Designing a minibinder against an EthD domain-containing protein

The target was an EthD domain-containing protein from Sphingomonadales, and the sequence used may represent one domain of it. The binder was a helical miniprotein of 78 residues.

Target sequence: MTIKLMAIYATPDDTAAFEQHYETVHTPLVEKIPGLASLKITRSRQRLMGDRDIYLVAEMAFRDQATFDRAMASDENNAAGRDLANFAKGKVTLLIAED

Starting binder sequence: SFSLQIAELKSLKEKFTDGEDKKNVQEAIDYLSQEKAEPAIQKLMKVVKANPPDDPVVIKVKGVANTVNVIGHLYGLV

The two are predicted to dock like this:
């Protein structure tokens, strides 16, 4: 059972600033998280219907629950999570998913 | 709010037998009820430091402390 940490971002106030920080600061921090099997980044292209504003979805996959729990406890995950306040205040939803 | 973290900590508290560990988890719950992220984290980290780092329950407590820290930064509570 794969566990996923999902970060869902609404449209930033300043898209260029968001993208620069995300690429140069945030993504490198996420890539240090122990046990991370994959990071998948999907940007919305066009809304077809619905009222939720979704700009970017990041999927951080972990192979099992034990690996995920260790990742959540890690200093690297704490640092990546703390960085959200630098570029995504009021714009990010975090959730835990499984497949 | 910290209601999800409080619920998880209540469940985790029941898995500790040590009185000081239970007290520290309860005090963290009480601080989170008051929206006080930093003192809650301090109490949870006392539990983490007092126990084997590979204990699955302790790992979950540390994960909750990290999540409280992230929420605190996002809402300006730390």
């Amino acid at each position: 059972m794969t566990i996923k940490l999902m970060a869902i971002y609404a449209t930033p106030d300043d898209t260029a600033a968001f993208e620069q920080h995300y690429e140069t600061v945030h993504t490198p921090l996420v890539e240090k998280i122990p046990g991370l099997a994959s990071l998948k980044i999907t940007r919305s292209r066009q809304r077809l219907m619905g009222d939720r504003d979704i700009y970017l979805v990041a999927e951080m996959a972990f192979r099992d629950q034990a690996t995920f729990d260790r990742a959540m406890a890690s200093d690297e995950n704490n640092a990546a999570g703390r960085d959200l306040a630098n570029f995504a205040k009021g714009k990010v939803t975090l959730l835990i998913a499984e497949d | 709010s910290f209601s999800l973290q409080i619920a998880e900590l209540k469940s985790l508290k029941e898995k500790f037998t040590d009185g000081e560990d239970k007290k520290n988890v309860q005090e963290a719950i009480d601080y989170l009820s008051q929206e006080k992220a930093e003192p809650a984290i301090q109490k949870l980290m006392k539990v983490v430091k007092a126990n084997p780092p590979d204990d699955p329950v302790v790992i979950k407590v540390k994960g909750v402390a990290n999540t409280v820290n992230v929420i605190g930064h996002l809402y300006g509570l730390v």

The site on the target was mostly helical. It ran from Asp69 and Arg70 through Met72, Ala73 and Asp75 to Asn78, Gly81, Arg82, Leu84 and Ala85, with Ser74 in a connecting loop. At its far end lay another loop, Ala88 to Lys91, and the strand residue Val92. All structures and binding outcomes described here came from computation, and none was measured.

The starting binder met this surface with its fourth helix. At one end, binder Ile59 lay against target Asp69 and Arg70, while binder Lys60 and Lys62 formed salt bridges with target Asp69 and Asp75, respectively. In the middle, binder Asn66 and Asn69 made hydrogen bonds. Further along, binder Val70, His73 and Leu74 covered the target from Gly81 to Ala85, with the leucine also reaching target Val92. In each round, a script applied one or two mutations to the running best, and the variant was compared with that design. All mutations refer to the binder.

Round 1. The mutation p.Gly63Leu, in the fourth helix, reduced predicted binding. Binder Gly63 had only grazed target Met72 and Ala73. The leucine rested against target Asp69 and Met72, while binder Lys60 lost its packing against target Asp69. Glycine has no side chain and lets a helix approach another surface closely, so the leucine may have crowded a spot with little spare room. The starting design remained the running best.

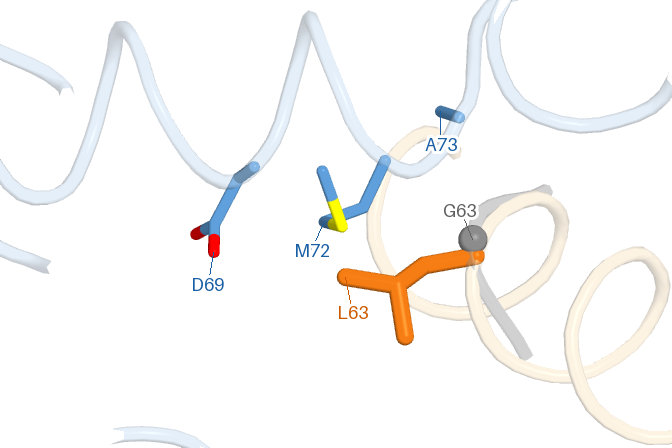
Close-up of p.Gly63Leu near target Asp69, Met72 and Ala73, with the old residue in gray, the new side chain in orange and target residues in blue. Throughout, dashed lines are the polar contacts of just the one model drawn; some don't hold up in repeat predictions, and the text doesn't count them.

Round 2. With p.Val25Ile, predicted binding was unchanged. This position lay in the binder's second helix, and neither valine nor isoleucine made consistent contact with the target. Both are hydrophobic and branch close to the backbone, so this was a mild exchange away from the interface. It was not carried forward.

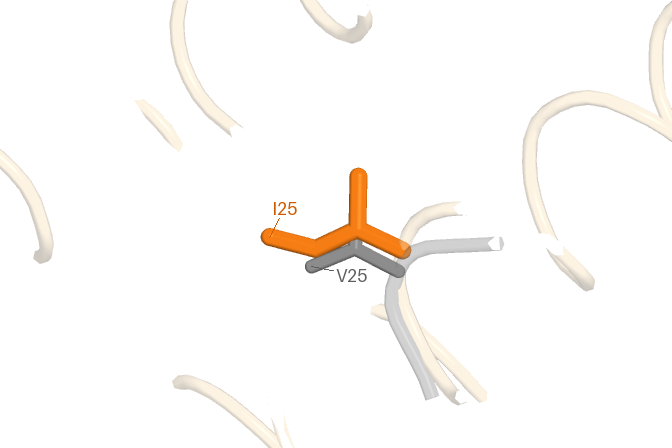
Close-up of p.Val25Ile, with no target residue near enough to be drawn.

Round 3. The p.Asn66Arg variant was predicted to bind far worse. Binder Asn66, in the middle of the interface, had formed hydrogen bonds to the backbone of target Met72, Ala73 and Ser74 and had lain against target Asn78. With arginine there, the binder could not be placed reliably on the target. Asparagine's short amide can both donate and accept hydrogen bonds at close range, and a long, charged side chain probably could not fit the same niche. The mutation was discarded.

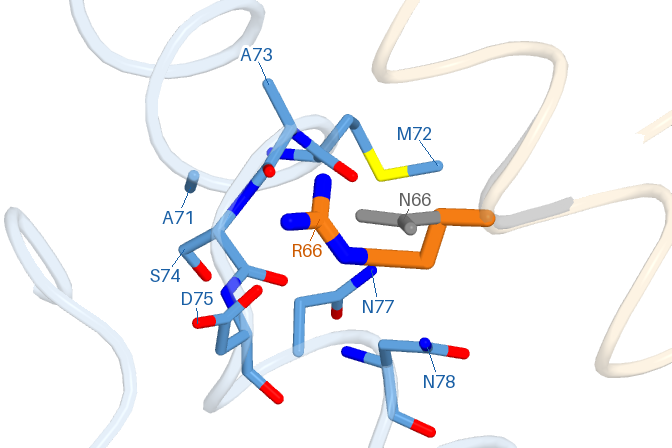
The p.Asn66Arg variant laid onto the earlier design's pose, near target Met72, Ala73, Ser74 and Asn78.

Round 4. Introducing p.Ile59Phe was predicted to be severely damaging. Binder Ile59, in the fourth helix, had rested against target Asp69 and Arg70, whereas phenylalanine touched target Arg70 and Ala73. An aliphatic side chain can nestle against the carbon portions of charged residues, and a broad, rigid ring may have suited that surface less well. The change in partners alone did not explain so large a drop. Isoleucine was retained.

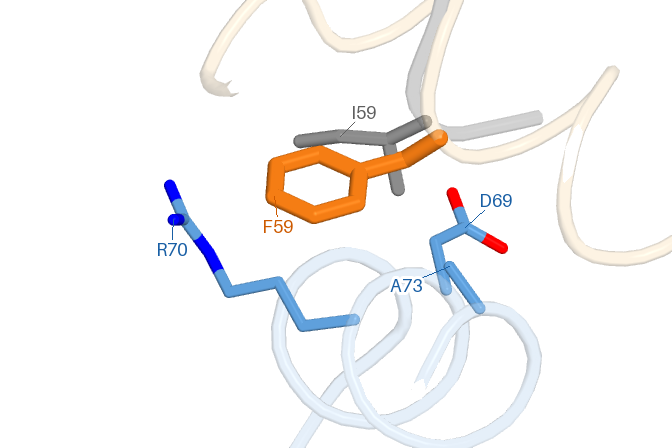
Close-up of p.Ile59Phe with target Asp69, Arg70 and Ala73.

Round 5. Together, p.Ile59Arg and p.Leu74Ser scored far below the running best, and the modelled complex was too uncertain to give new contacts. The mutations removed hydrophobic side chains from both ends of the binding helix. Arginine at binder position 59 could have brought positive charge near target Arg70. Serine at binder position 74 was probably too small and polar to cover target Leu84, Ala85 and Val92 as leucine had. Either or both could have been responsible, and neither was kept.

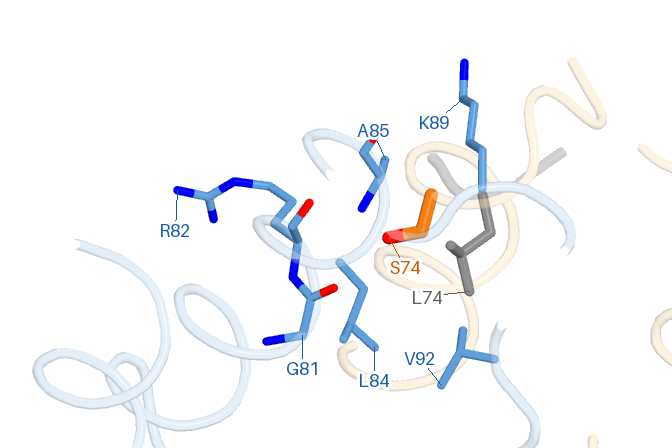
The p.Leu74Ser mutation, with the variant laid onto the earlier design's pose, near target Leu84, Ala85 and Val92.

Round 6. The mutation p.Asn69Leu was predicted to be tolerated, with no gain. Binder Asn69, in the fourth helix, had made a hydrogen bond to target Asn78 and leaned against target Arg82. Leucine kept the arginine contact but could not make the hydrogen bond, and binder Lys62 also lost its bond to the backbone of target Ala73. These bonds appeared dispensable in this setting, perhaps because leucine's nonpolar contact compensated. The running best stayed as it was.

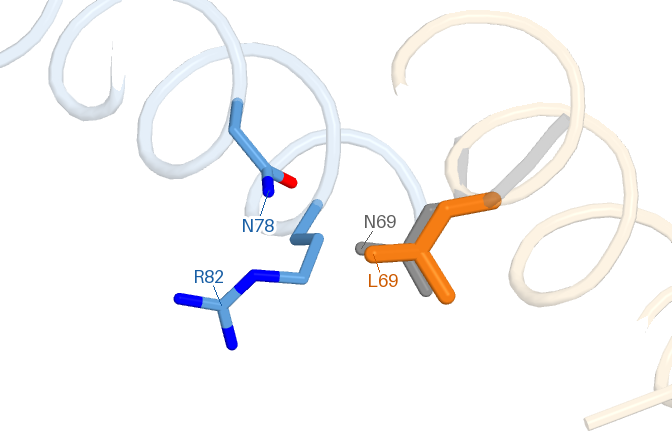
Close-up of p.Asn69Leu with target Asn78 and Arg82.

Round 7. The charge reversal p.Lys60Glu ranked about level with the running best. Binder Lys60 had lain against target Asp69 and formed a salt bridge with it, while glutamate put a negative charge near that same aspartate. On contacts alone, a penalty would have been expected. Salt bridges at the rim of an interface often contribute little because water screens them, which may have been the case here. Lysine stayed.

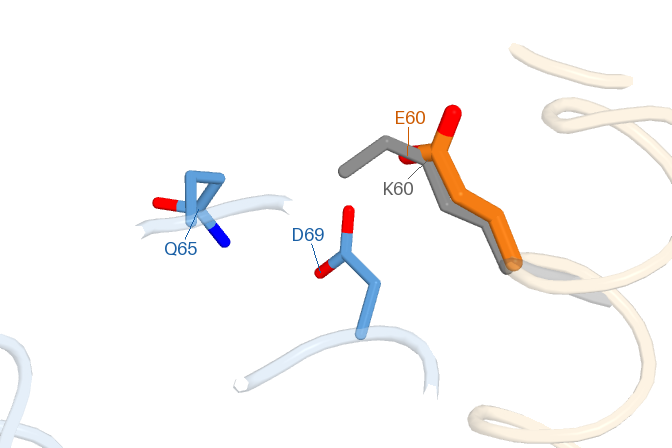
Close-up of p.Lys60Glu with target Gln65 and Asp69.

Round 8. Combining p.Ile59Thr with p.Asn66Asp greatly reduced predicted binding, and no dependable binding arrangement emerged. Threonine offered less hydrophobic surface than binder Ile59 had presented to target Asp69 and Arg70. Aspartate is nearly the shape of asparagine, but its charged side chain cannot donate hydrogen bonds to backbone carbonyls. It may therefore have disrupted the bonding of binder position 66 to target Met72, Ala73 and Ser74. The two effects could not be separated, and the pair was dropped.

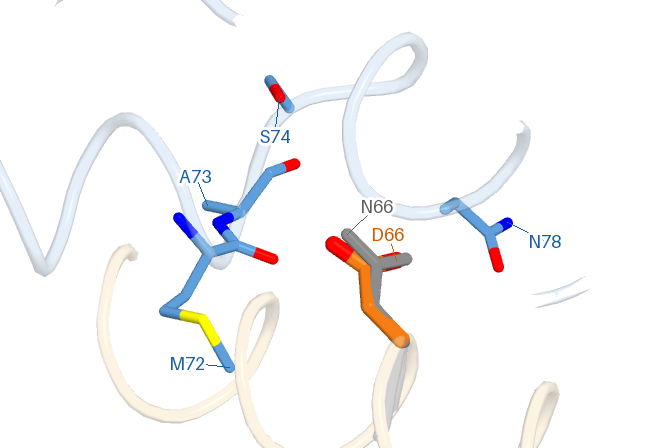
The p.Asn66Asp mutation, with the variant laid onto the earlier design's pose, near target Met72, Ala73, Ser74 and Asn78.

Round 9. The variant carrying p.Pro39Leu and p.Leu77Asn ranked far worse and could not be docked with any certainty. Neither binder Pro39, in the third helix, nor binder Leu77, in the terminal loop, had been in regular contact with the target, so the contacts offered no explanation. Replacing a proline or making a hydrophobic residue polar can disturb a small protein's own fold, which was one possibility. Both original residues were retained.

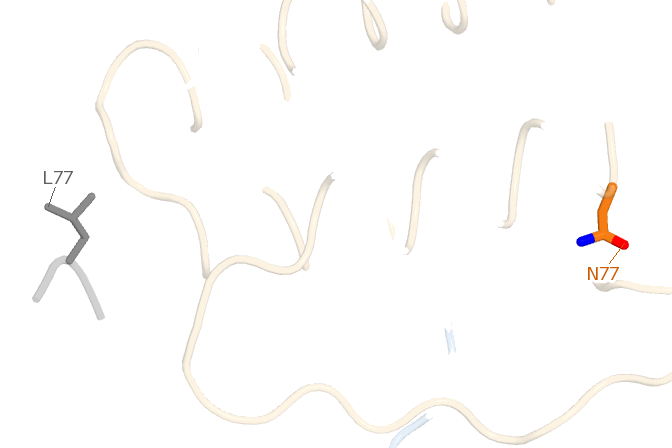
The p.Leu77Asn mutation, with the variant laid onto the earlier design's pose and no target residue near enough to be drawn.

Round 10. With p.Val78Ile, predicted binding was improved. This was the binder's last residue, in the terminal loop, and it had no lasting contact with the target before or after the change. The slightly larger side chain might have helped settle the end of the binder, but the contacts did not account for the gain. This variant became the running best, and binder Ile78 was carried forward.

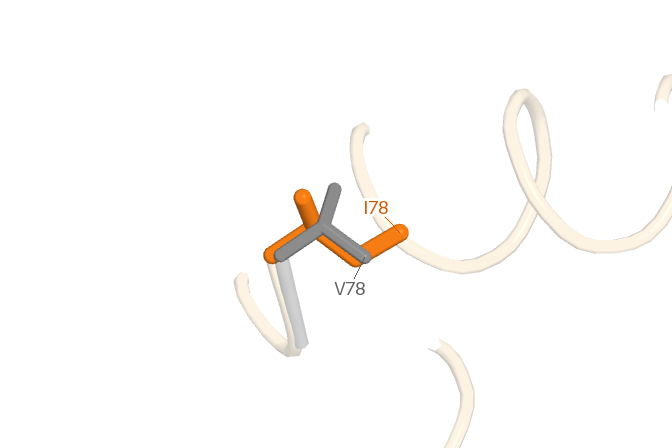
Close-up of p.Val78Ile, with no target residue close enough to appear.

Round 11. The pair p.Thr67Lys and p.Leu74Arg, both in the fourth helix, was predicted to be highly damaging, leaving the binder's placement uncertain. Binder Thr67 had only brushed target Met72, and a long lysine may have been hard to accommodate there. Arginine replaced the leucine that had covered target Leu84, Ala85 and Val92, potentially bringing charge onto a hydrophobic patch. As in round 5, a polar residue at binder position 74 accompanied a large loss, but again it was not tested alone. Neither mutation was adopted.

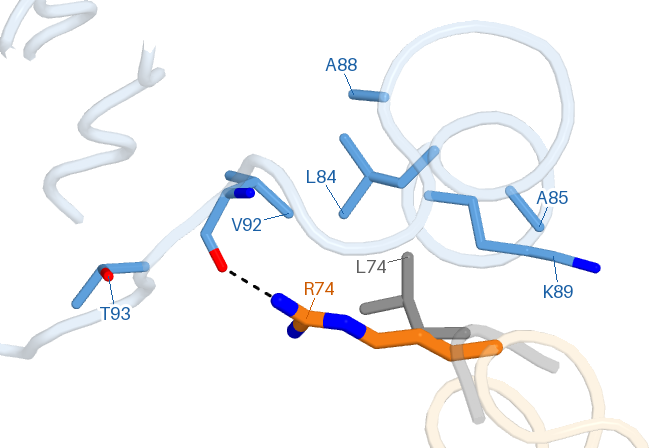
Close-up of p.Leu74Arg with target Leu84, Ala85, Ala88, Lys89 and Val92.

Round 12. After p.Ile59Leu, predicted binding was essentially unchanged. Binder Ile59 had touched target Asp69 and Arg70, and leucine touched target Arg70 and Ala73 instead. These were the same partners that phenylalanine had in round 4, so losing the aspartate contact was unlikely to explain that earlier drop. Size and shape seemed to matter more, with a medium aliphatic side chain fitting where an aromatic ring did not. The running best kept isoleucine.

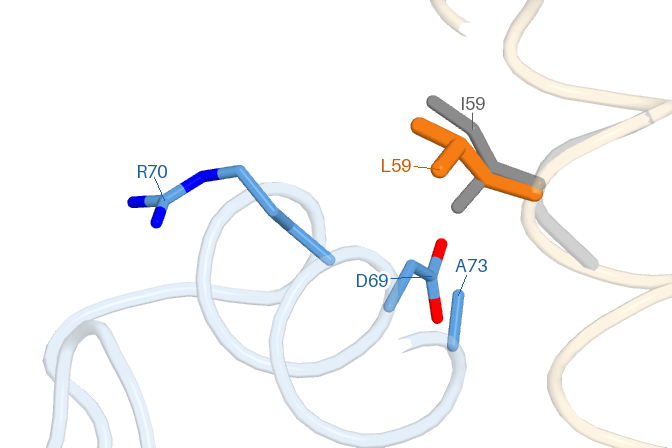
Close-up of p.Ile59Leu with target Asp69, Arg70 and Ala73.

Round 13. The design with p.Asn66Leu and p.His73Gln was predicted to bind much worse, and its position on the target could not be resolved. Leucine had no polar group to replace the hydrogen bonds from binder Asn66 to the backbone of target Met72, Ala73 and Ser74. Glutamine removed the ring that binder His73 had laid against target Arg82. The loss could not be assigned to one mutation, although arginine, aspartate and leucine at binder position 66 had each now appeared in a much poorer variant. The pair was set aside.

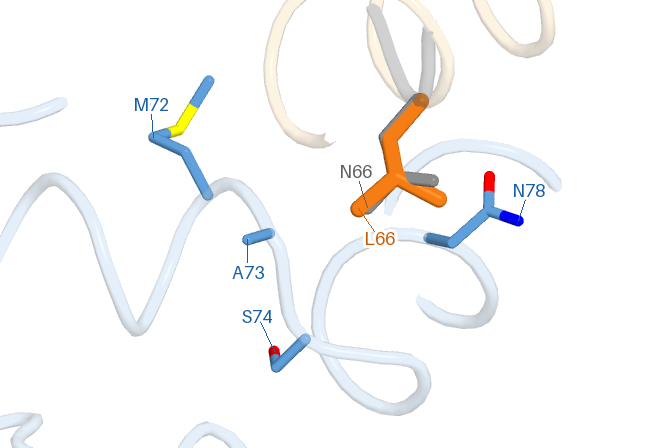
The p.Asn66Leu mutation, with the variant laid onto the earlier design's pose, near target Met72, Ala73, Ser74 and Asn78.

Round 14. The combination of p.Leu4Asn and p.Leu74Tyr scored above the running best. Binder position 4, in the first helix, did not engage the target with either residue. At binder position 74, tyrosine kept leucine's contacts with target Leu84, Ala85 and Val92, reached target Lys89, and formed hydrogen bonds to the backbone of target Ala88, Gly90, Lys91 and Val92. Binder Asn69 also gained a hydrogen bond to target Arg82. A hydrophobic ring tipped with a hydroxyl plausibly suited a nonpolar patch bordered by exposed backbone, but the gain belonged to the pair, since neither mutation was tested alone. Both entered the new running best.

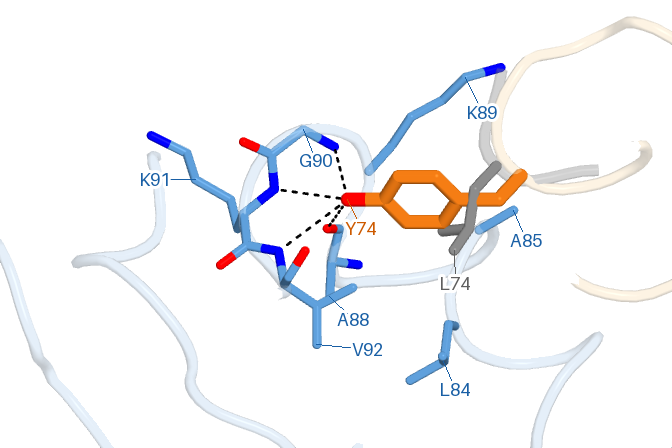
Close-up of p.Leu74Tyr with target Leu84, Ala85 and the stretch from Ala88 to Val92.

Round 15. The mutation p.Val70Ile left predicted binding about the same. Binder Val70, in the fourth helix, had sat over target Gly81, where the absence of a side chain leaves room for a small hydrophobic partner. Isoleucine kept that contact and also touched target Asn78, while binder Asn69 lost its hydrogen bond to target Arg82. There seemed to be room for an extra carbon, but no net benefit from it. Valine was retained.

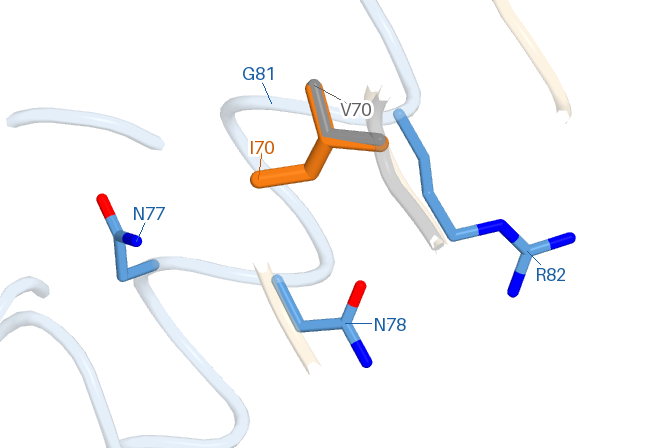
Close-up of p.Val70Ile with target Asn77, Asn78, Gly81 and Arg82.

Round 16. With p.Tyr74Trp, the design ranked far worse. Tryptophan still touched target Leu84, Ala85, Lys89 and Val92 and also lay against target Ala88 and Gly90. However, the backbone hydrogen bonds of binder Tyr74 disappeared, as did the bond between binder Asn69 and target Arg82. The leucine once at this position had also lacked those backbone bonds, so their loss was probably not the whole story. The bulky double ring may have been too wide to seat properly. Tyrosine stayed in the running best.

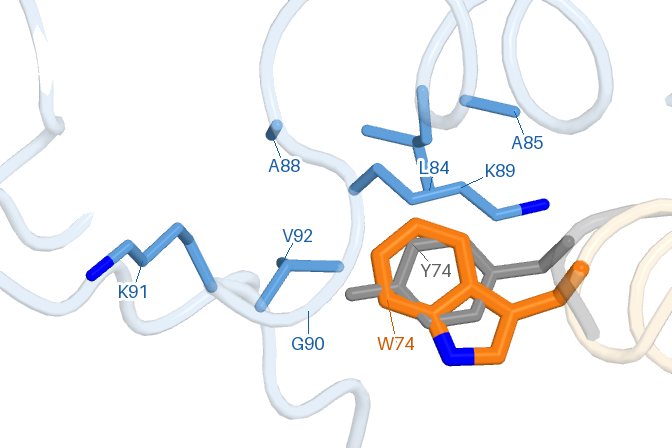
Close-up of p.Tyr74Trp with target Leu84, Ala85 and the stretch from Ala88 to Val92.

Round 17. Introducing p.Asn69Asp was predicted to be advantageous. Binder Asn69 had been making hydrogen bonds to target Asn78 and Arg82. Aspartate kept the bond to target Asn78 and formed a salt bridge with target Arg82, adding a complementary charge with almost no change in shape. Given the neutral result for leucine in round 6, the position appeared to accept different uncharged residues while rewarding a negative one. Binder Asp69 was carried forward in the new running best.

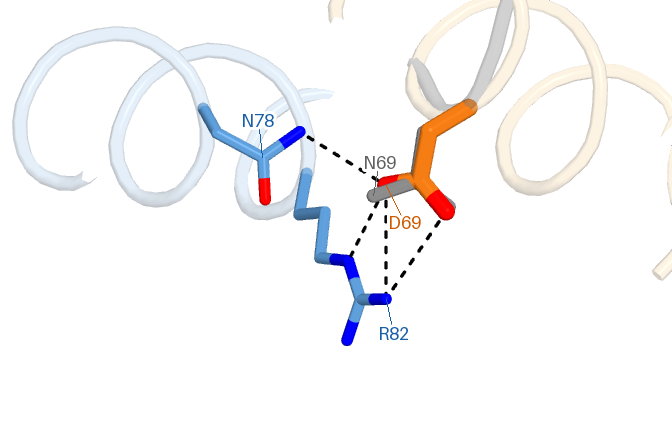
Close-up of p.Asn69Asp with target Asn78 and Arg82.

Round 18. The p.Val70His variant scored far below the running best. Where binder Val70 had touched only target Gly81, histidine also lay against target Asn77 and Asn78 and made hydrogen bonds to the latter's side chain and backbone. Meanwhile, binder Asp69 lost its hydrogen bond to target Asn78. The polar ring may have crowded a space that suited valine and isoleucine, disturbing its neighbor in the process. The added contacts did not translate into better predicted binding, and the mutation was discarded.

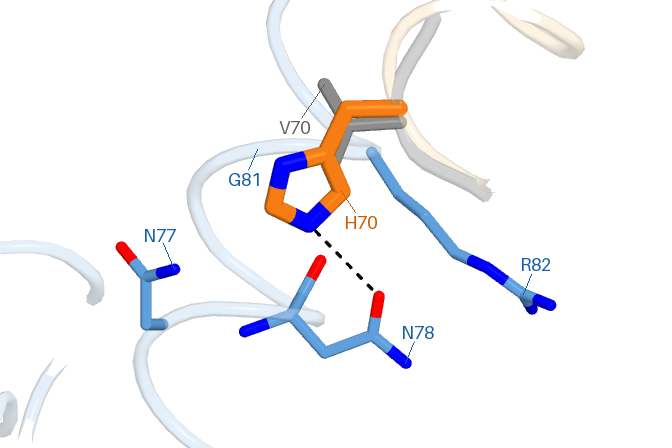
Close-up of p.Val70His with target Asn77, Asn78, Gly81 and Arg82.

Round 19. Together, p.Val25Ile and p.Tyr74Met were predicted to be tolerated, with no clear change. Binder position 25 again stayed clear of the target. Methionine at binder position 74 touched target Leu84, Ala85, Ala88 and Lys89, but lacked tyrosine's contact with target Val92 and its backbone hydrogen bonds. Because p.Val25Ile had been neutral in round 2, methionine seemed a workable substitute and those bonds seemed inessential. Reaching along the patch without excessive width may have been what tyrosine and methionine shared. The running best was not replaced.

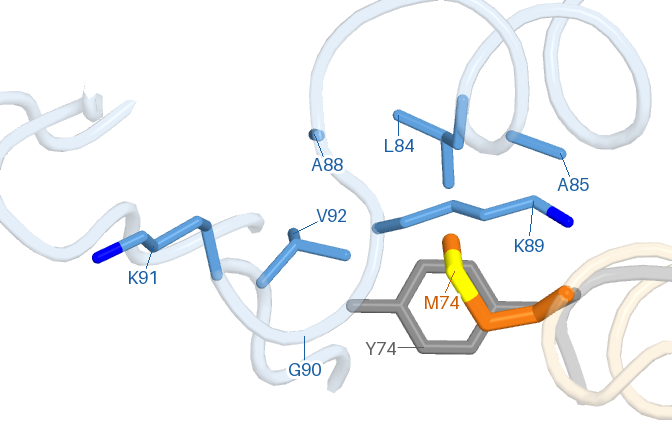
Close-up of p.Tyr74Met with target Leu84, Ala85 and the stretch from Ala88 to Val92.

The best design overall was the one from round 17, carrying p.Leu4Asn, p.Asn69Asp, p.Leu74Tyr and p.Val78Ile. It was predicted to bind far better than the starting design, and its interface was modelled with confidence.

Final binder sequence: SFSNQIAELKSLKEKFTDGEDKKNVQEAIDYLSQEKAEPAIQKLMKVVKANPPDDPVVIKVKGVANTVDVIGHYYGLI

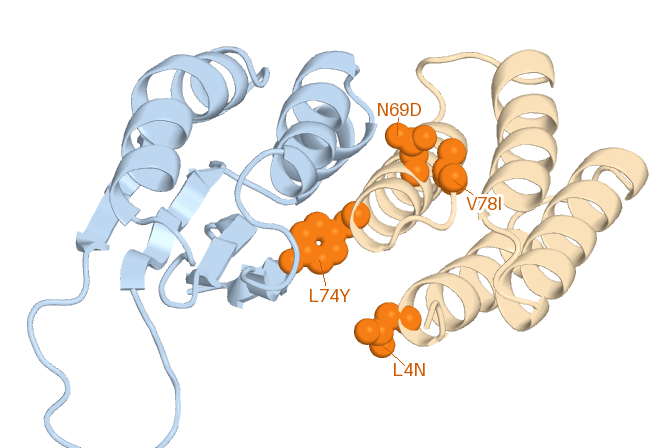
The whole final complex, with the target in pale blue, the binder in pale orange and the side chains that differ from the start as orange spheres.

For this target, the predictions favored a binding helix with hydrophobic residues near its ends and short polar ones in the middle. Binder position 59 suited isoleucine or leucine beside target Arg70, and position 63 did better as glycine than as leucine. Asparagine was favored at binder position 66, facing the backbone of target Met72 to Ser74, although only arginine was tested there alone. Binder position 69 did best as aspartate, paired with target Asn78 and Arg82, and position 70 suited valine or isoleucine over target Gly81. Binder position 74 favored tyrosine, or apparently methionine, across target Leu84 and Ala85 and toward Lys89. Binder Lys62 and His73 also stayed in the interface, against target Asp75 and Arg82 respectively, but their individual importance was not established. The charge at binder position 60 mattered little.

The predictions argued against phenylalanine at binder position 59, arginine at 66, histidine at 70 and tryptophan at 74. Less certainly, because they came in pairs, they also disfavored polar replacements at binder positions 59 and 74 and other substitutes for binder Asn66. Away from the interface, they favored isoleucine at binder position 78 and cautioned against changing binder Pro39 and Leu77 together.